Scientist: The starting design is a 91-residue minibinder against the FKBP-type PPIase domain of trigger factor from Borreliella burgdorferi.

Target sequence: DSIVKVDFVELDDLSNEIVSTKRQGFVFTVGKSETYYDFDKDVIGMRINEERVIEKSYIADYKFEELAGSSRKLKIKIKSIKKRDLP

Starting binder: SKEIERQLKEFRAKIESRMAQGKFLDLSLDLSQIILDISKEDYDSREALELHNILIAGAKKQGKDAVVEMLENQKELYIEEGMLPTDEEAQ

Predicted structure:
Amino acid sequence: DSIVKVDFVELDDLSNEIVSTKRQGFVFTVGKSETYYDFDKDVIGMRINEERVIEKSYIADYKFEELAGSSRKLKIKIKSIKKRDLP
Amino acid sequence: SKEIERQLKEFRAKIESRMAQGKFLDLSLDLSQIILDISKEDYDSREALELHNILIAGAKKQGKDAVVEMLENQKELYIEEGMLPTDEEAQ
Repeated sequence: DSIVKVDFVELDDLSNEIVSTKRQGFVFTVGKSETYYDFDKDVIGMRINEERVIEKSYIADYKFEELAGSSRKLKIKIKSIKKRDLP
Repeated sequence: SKEIERQLKEFRAKIESRMAQGKFLDLSLDLSQIILDISKEDYDSREALELHNILIAGAKKQGKDAVVEMLENQKELYIEEGMLPTDEEAQ
């Protein structure tokens, strides 16, 4: 269970940033479904400061209706990776 | 911080209408940025906790179970990371 901090933004069809979706320093736990976009698996293997453009398609009955049946393109940059405290 | 105060004022002004429209994605993202900014400046986080709890309550009222689960998971993480107080600490 890693805690990951990312910057992300949705991109439009021309790959321009959709500014209203831009977040800097968003924190989530990989594997706990703490994001609407469900990009947990997409960040696996990324290095700190690595930037990646991913495309997500959501099924029509996706659990978050705001995204259901849509496709979104996101630019994601890893800011930090932290493992949970170990005994 | 003048910027954090502006963000909180702006968020509070729109939270009820946006919840009524079912726009929890935008609200969740906006609040998460405010919480991060509060943590960076070591600003008082009690209002952000209140607003997060309002989102959870609003999602529950609308029967949006997946949104409730996500918001509760986010709250747990924020508390664990020291970005929000517990409900007990905020009393």

How does it sit on the target?

Colleague: Mainly through two helices. Binder helix 2 runs along target Arg23 to Phe26 and reaches Tyr36 and Glu66. Helix 4 covers the target's Glu34 to Tyr36 loop, Phe64, and a hydrophobic strand patch of Ile3, Val27 and Phe28. Several salt bridges add to these contacts. All structures and outcomes here are model predictions, untested by experiment.

Scientist: Each round starts from the parent, the best design so far. What comes of Gln74→Tyr in helix 4, where glutamine only grazes target Phe26?

Colleague: The modelled interface deteriorates. Tyrosine lies against target Phe26 and Glu34 and hydrogen-bonds to the Glu34 backbone, so the contacts don't explain the loss. Perhaps the rigid ring fits awkwardly.

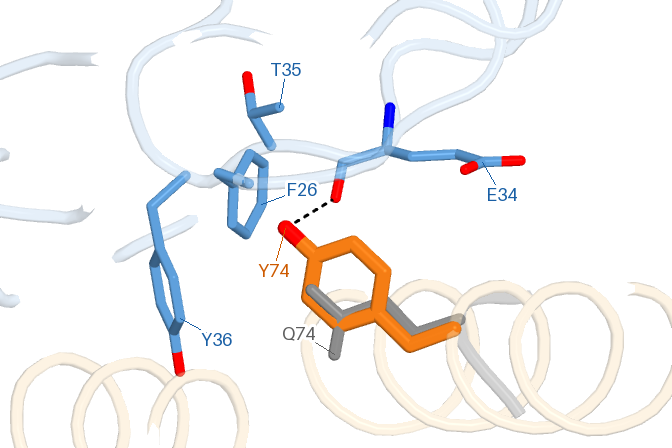
Gln74→Tyr beside target Phe26, Glu34 and Tyr36, with the old side chain gray, the new one orange and target residues blue. Here and below, any dashes link polar atoms that lie close in one sampled model; the text follows the consensus of the predictions, so the two can differ.

Scientist: Lys64, in a binder loop, forms a salt bridge with target Glu65. What about Lys64→Ala?

Colleague: It is predicted to be tolerated, and a tie leaves the parent in place. The bridge disappears, while binder Asn73 bonds to the backbone of target Ser33 and binder Gln74 meets target Glu34. The bridge seems dispensable.

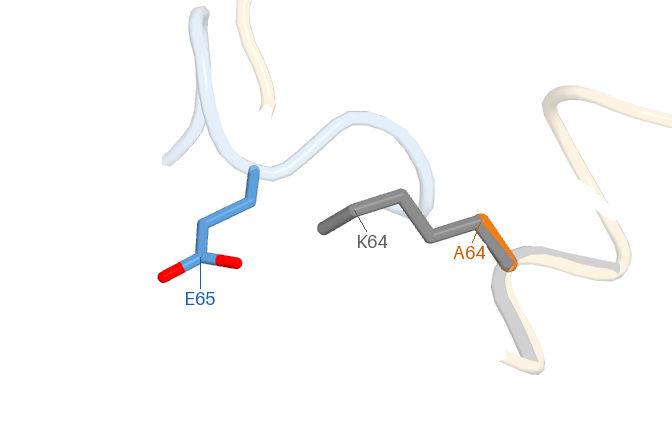
Lys64→Ala with target Glu65.

Scientist: And Asn73→Asp in helix 4, where asparagine rests against target Glu34?

Colleague: The modelled interface holds steady, so the parent stays. Aspartate still touches target Glu34, and binder Gln74 joins it. The neighboring negative charges apparently cost little, possibly because water screens them.

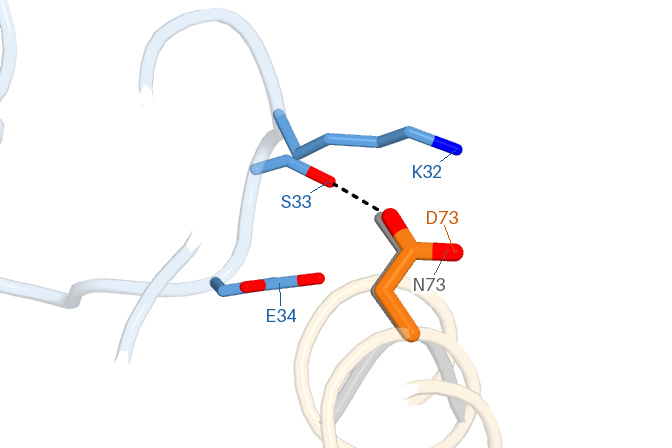
Asn73→Asp near target Lys32, Ser33 and Glu34.

Scientist: The next round combines Gln33→Leu and Glu76→Arg. Gln33, in helix 2, hydrogen-bonds to the backbone of target Gln24, and Glu76, in helix 4, pairs with target Lys32.

Colleague: Together they are predicted to be severely damaging, and both are dropped. The binder can no longer be placed reliably. Leucine's side chain cannot form that hydrogen bond, and arginine might repel the lysine, but this round cannot separate the two effects.

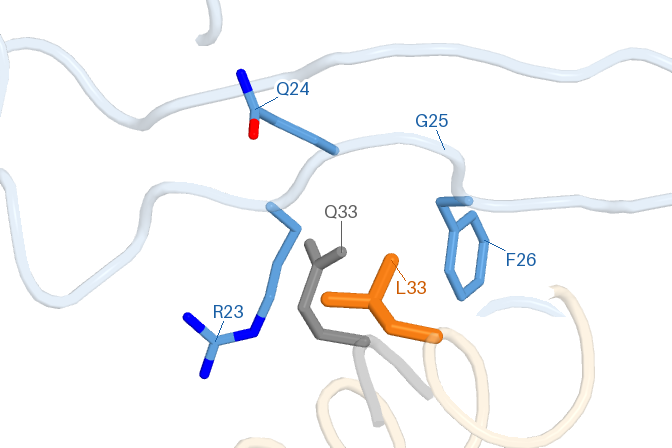
Gln33→Leu beside target Arg23 through Phe26.

Scientist: What does Glu76→Ala do alone, given that salt bridge to target Lys32?

Colleague: The modelled interface is about as good as before, and the parent remains. Alanine makes no lasting target contact, which suggests this bridge contributes little.

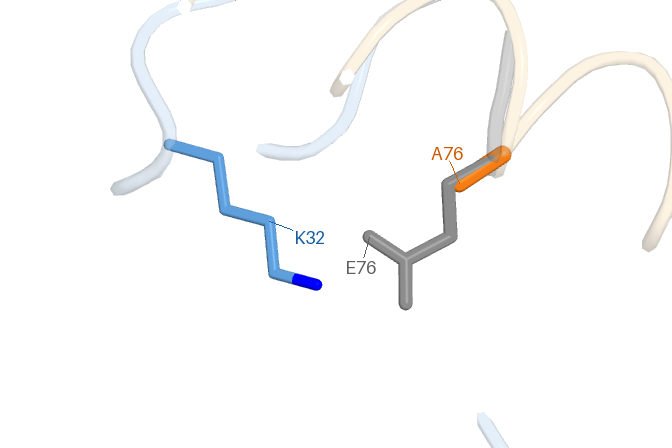
Glu76→Ala with target Lys32.

Scientist: Asp30, in helix 2, has a salt bridge to target Arg23. How does Asp30→Ile fare?

Colleague: It is predicted to be tolerated, though it isn't carried forward. Isoleucine only brushes the arginine. Charged groups give up favorable interactions with water when they pair, which may leave this bridge with little net value.

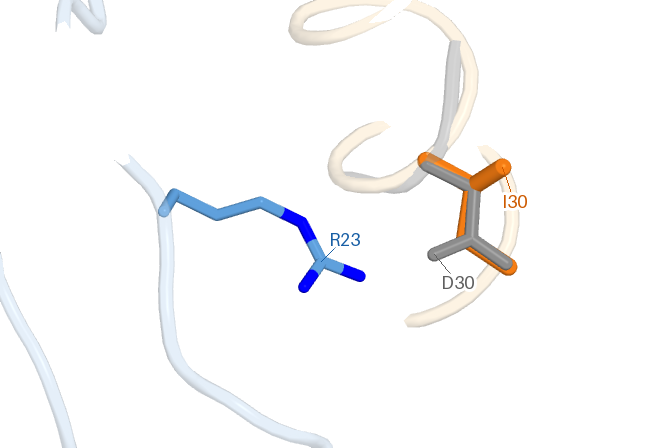
Asp30→Ile with target Arg23.

Scientist: Then Ala66→Glu in helix 4, where alanine nestles against target Lys63 and Phe64?

Colleague: The modelled interface neither improves nor deteriorates, and the parent stands. Glutamate keeps both neighbors, binder Asn73 gains a bond to the backbone of target Ser33, and binder Gln74 touches target Glu34. There appears to be room for a longer, flexible side chain.

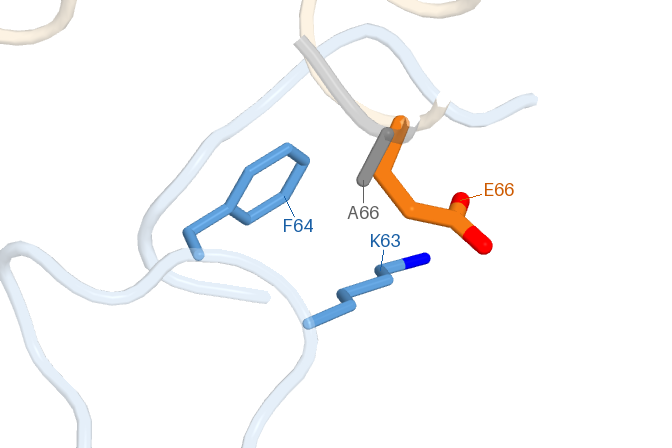
Ala66→Glu beside target Lys63 and Phe64.

Scientist: Now Gly22→Asn with Leu77→Lys. The binder's loop glycine hardly reaches target Glu66, while Leu77 in helix 4 covers target Ile3, Val27 and Phe28.

Colleague: The modelled interface deteriorates, so neither is kept. Asparagine hydrogen-bonds to target Glu65, and lysine trades the hydrophobic patch for target Thr29 and Glu34. Binder Leu25 also loses its backbone bond to target Tyr36. Uncovering the patch is a plausible cause, although neither replacement is isolated.

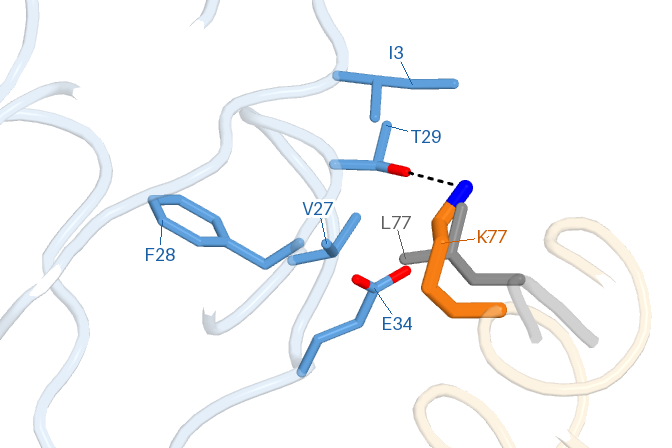
Leu77→Lys among target Ile3, Val27, Phe28, Thr29 and Glu34.

Scientist: What about Gln33→Phe with Glu80→Asp? Gln33 bonds to the backbone of target Gln24, and Glu80, in helix 4, bridges to target Arg84.

Colleague: That pair is predicted to be highly damaging and is discarded. No dependable binding arrangement emerges. Both rounds that remove binder Gln33 end this way, which points toward its hydrogen bond, but each includes a second replacement.

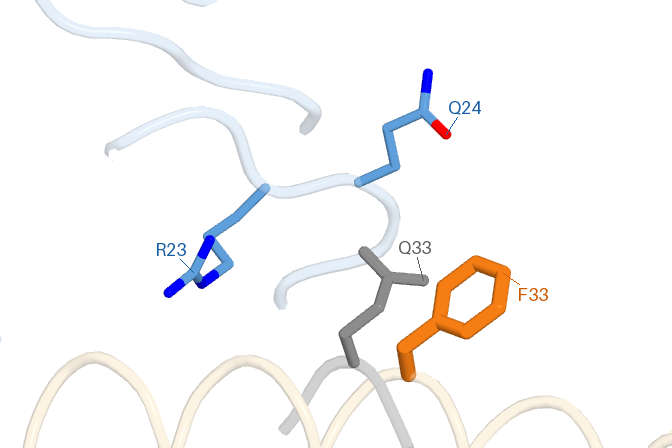
Gln33→Phe beside target Arg23 and Gln24.

Scientist: Next come Met70→Tyr and Glu76→Arg. Met70, in helix 4, lies among target Glu34, Thr35, Tyr36 and Phe64, and Glu76 pairs with target Lys32.

Colleague: The combination is predicted to be tolerated, without displacing the parent. Tyrosine keeps methionine's neighbors, arginine finds no stable partner, and binder Leu29 reaches target Tyr37. Since Arg76 is acceptable here, Gln33→Leu becomes the likelier cause of the earlier loss.

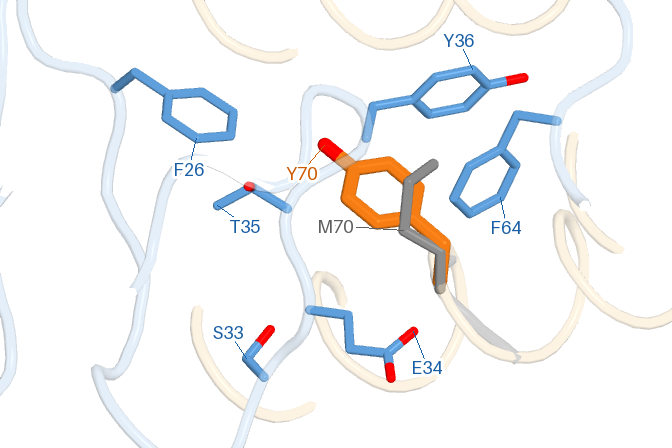
Met70→Tyr among target Glu34, Thr35, Tyr36 and Phe64.

Scientist: And Leu77→Gly with Glu80→Gln? These are the leucine over target Ile3, Val27 and Phe28 and the glutamate paired with target Arg84.

Colleague: The modelled interface deteriorates sharply, and the parent stays. Glycine scarcely meets target Glu34, and glutamine only skims target Arg84. Hydrophobic cover and a salt bridge vanish together, and glycine may also loosen the helix, so the blame can't be divided.

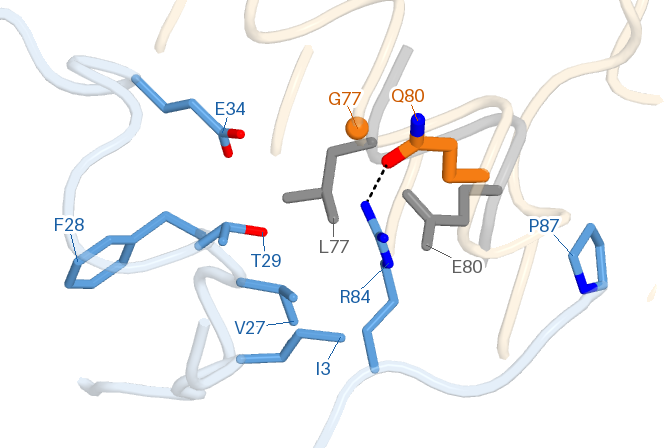
Leu77→Gly and Glu80→Gln with target Ile3, Val27, Phe28 and Arg84.

Scientist: How about Gly22→Met with Glu81→Tyr? Gly22 grazes target Glu66, and Glu81, in helix 4, touches target Ile3 and bridges to target Lys82.

Colleague: They are predicted to be damaging and are left behind. Methionine makes no more contact than glycine, while tyrosine keeps target Ile3 but loses the bridge. That charge pair may matter, or the binder loop may need glycine's flexibility.

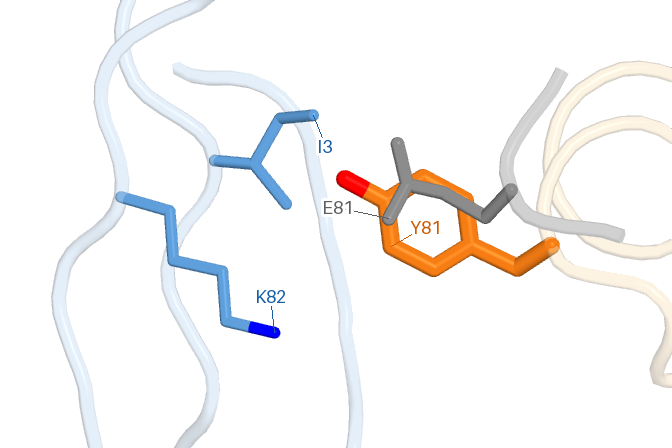
Glu81→Tyr beside target Ile3 and Lys82.

Scientist: In helix 2, take Phe24→Ala with Leu25→Lys. Both original residues make backbone hydrogen bonds with target Glu66. Leu25 makes another with target Tyr36 and leans on both.

Colleague: The modelled interface deteriorates, and the pair is dropped. Alanine has no persistent contact, lysine retains only its packing against target Tyr36, and those backbone bonds are gone. Binder Leu29 also loses target Phe8. Hydrophobic side chains may help seat this end of the helix.

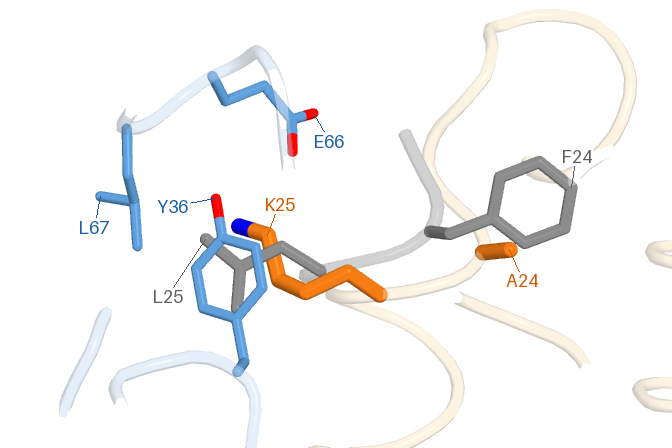
Phe24→Ala and Leu25→Lys near target Tyr36, Glu66 and Leu67.

Scientist: What happens with Ala66→Ile, at the position facing target Lys63 and Phe64?

Colleague: This replacement is predicted to be damaging, so alanine stays. The same neighbors remain and binder Leu29 gains target Tyr37, so the contacts offer no explanation. Glutamate is tolerated here, which suggests that isoleucine's branching next to the backbone matters more than its size.

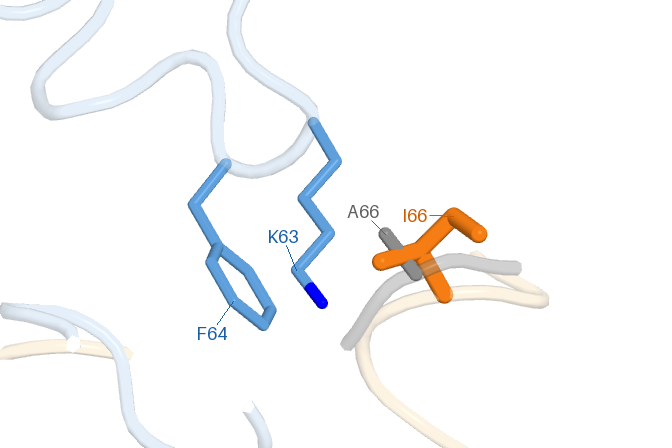
Ala66→Ile beside target Lys63 and Phe64.

Scientist: And Leu25→Trp alone, where leucine has packing and backbone bonds with target Tyr36 and Glu66?

Colleague: The modelled interface comes out level, and the parent is retained. Tryptophan gives up the backbone bonds but lies against target Phe26, Tyr36 and Tyr37, while binder Met70 loses target Thr35. The aromatic contacts may offset the losses.

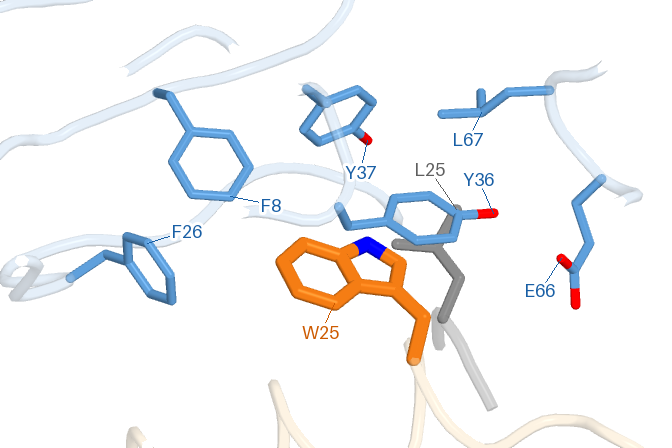
Leu25→Trp among target Phe26, Tyr36, Tyr37 and Glu66.

Scientist: What about Gln74→Arg, replacing the glutamine that just brushes target Phe26?

Colleague: The modelled interface improves, and this becomes the parent. Arginine lies against target Phe26 and Glu34 and bonds to the Glu34 backbone, while binder Asn73 bonds to the backbone of target Ser33. Tyrosine at position 74 makes the same direct contacts yet fares worse, so arginine's flexibility, or its positive charge near a glutamate, may be the difference.

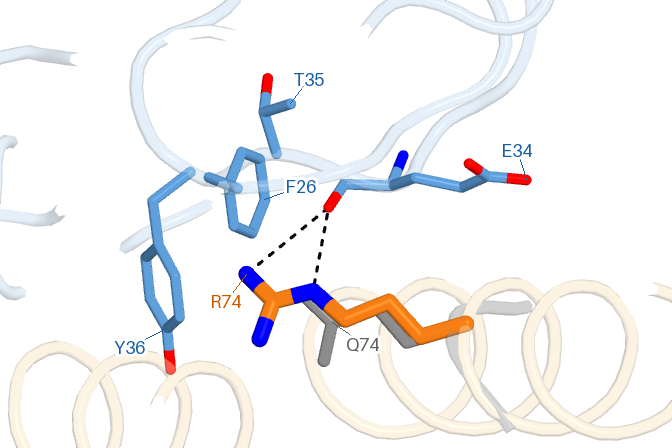
Gln74→Arg beside target Phe26, Glu34 and Tyr36.

Scientist: With Arg74 in place, the next replacement is Leu36→Ala in helix 2. Leucine sits against target Gly25.

Colleague: It is predicted to be advantageous and is carried forward. Alanine only skims target Gln24 and Gly25, but binder Leu29, Gln33 and Met83 gain packing against target Tyr37, Gln24 and Val27, respectively. A smaller side chain probably lets the binder settle closer to the strand.

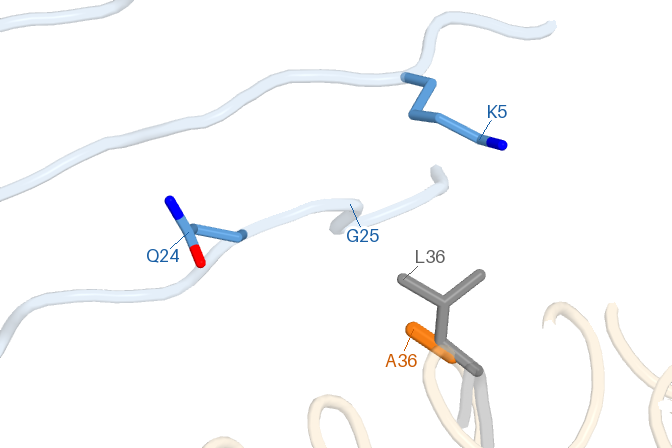
Leu36→Ala near target Lys5, Gln24 and Gly25.

Scientist: On that parent, what do Leu25→Val and Glu69→Asp do? Leu25 now touches target Tyr36, Glu66 and Leu67, with backbone bonds to the first two. Glu69, in helix 4, hardly reaches target Ser33.

Colleague: The modelled interface improves, and both join the parent. Valine contacts target Tyr36, Phe64 and Glu66 and keeps the backbone bond to Glu66, while aspartate has no steady partner. Binder Lys23 and Asp26 also engage target Glu66, the latter through a backbone bond despite their like charges. Binder Leu29 loses target Phe8, and binder Asn73 loses target Glu34. A snugger fit around target Glu66 could explain the gain, but neither replacement can be credited alone.

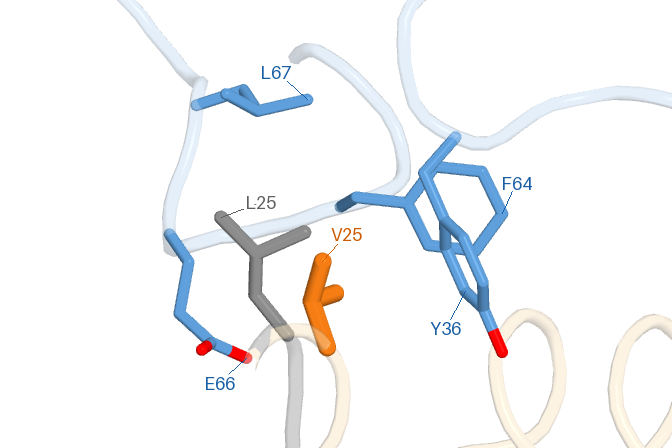
Leu25→Val among target Tyr36, Phe64, Glu66 and Leu67.

Scientist: And Ala66→Val, with alanine still against target Lys63 and Phe64?

Colleague: The modelled interface deteriorates, so alanine is kept. Valine holds both neighbors, but target Glu66 loses its contact with binder Lys23 and its backbone bonds with binder Phe24 and Val25. Like isoleucine, valine branches next to the backbone, which may strain the helix or shift its seating.

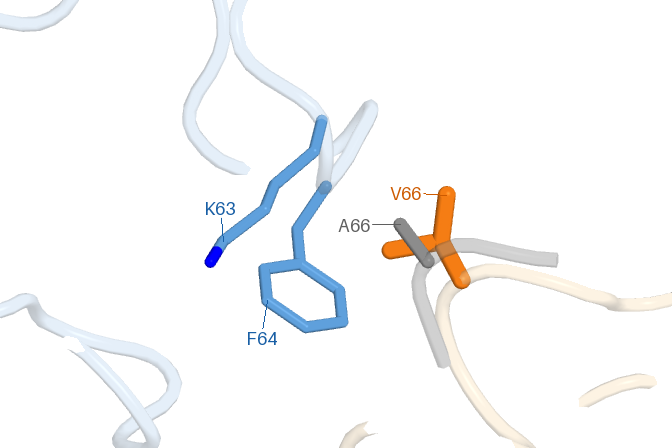
Ala66→Val beside target Lys63 and Phe64.

Scientist: Which design is best overall?

Colleague: The one carrying Leu25→Val, Leu36→Ala, Glu69→Asp and Gln74→Arg. Its modelled interface improves greatly on the start and is predicted with confidence. In this design, binder Arg74 lies against target Phe26 and Tyr36, and its hydrogen bond goes to the backbone of target Val27.

Final binder: SKEIERQLKEFRAKIESRMAQGKFVDLSLDLSQIIADISKEDYDSREALELHNILIAGAKKQGKDAVVDMLENRKELYIEEGMLPTDEEAQ

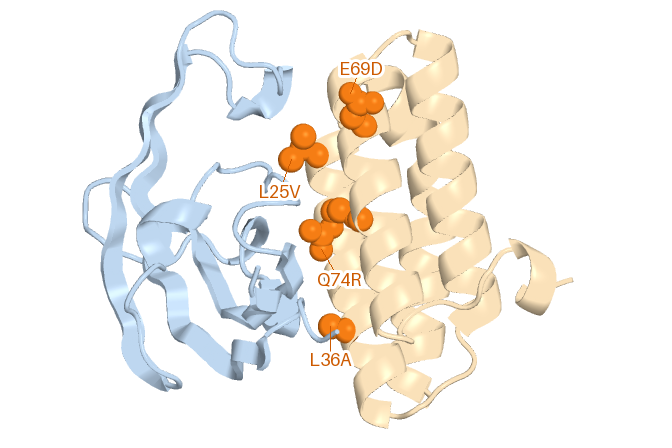
The final complex, with the target pale blue, the binder pale orange and side chains that differ from the start as orange spheres.

Scientist: So what does this target want from a binder?

Colleague: Along helix 2, the predictions favor a hydrophobic residue at 25, with backbone bonds to target Glu66 around it, glutamine at 33 to bond with the target strand, and a small residue at 36 opposite target Gly25. Binder Leu29 also meets the target's aromatic residues, though it is never varied.

Along helix 4, they favor alanine at 66, methionine or tyrosine at 70 against target Tyr36 and Phe64, arginine at 74 beside target Phe26, and leucine at 77 over the hydrophobic patch. The salt bridges from binder positions 30, 64 and 76 each look dispensable, while those from 80 and 81 remain unresolved.

The predictions disfavor valine or isoleucine at binder position 66 and tyrosine at 74. With less certainty, because the replacements come in pairs, they also argue against hydrophobic residues at 33, lysine or glycine at 77, and removing the large hydrophobic side chains at 24 and 25 together.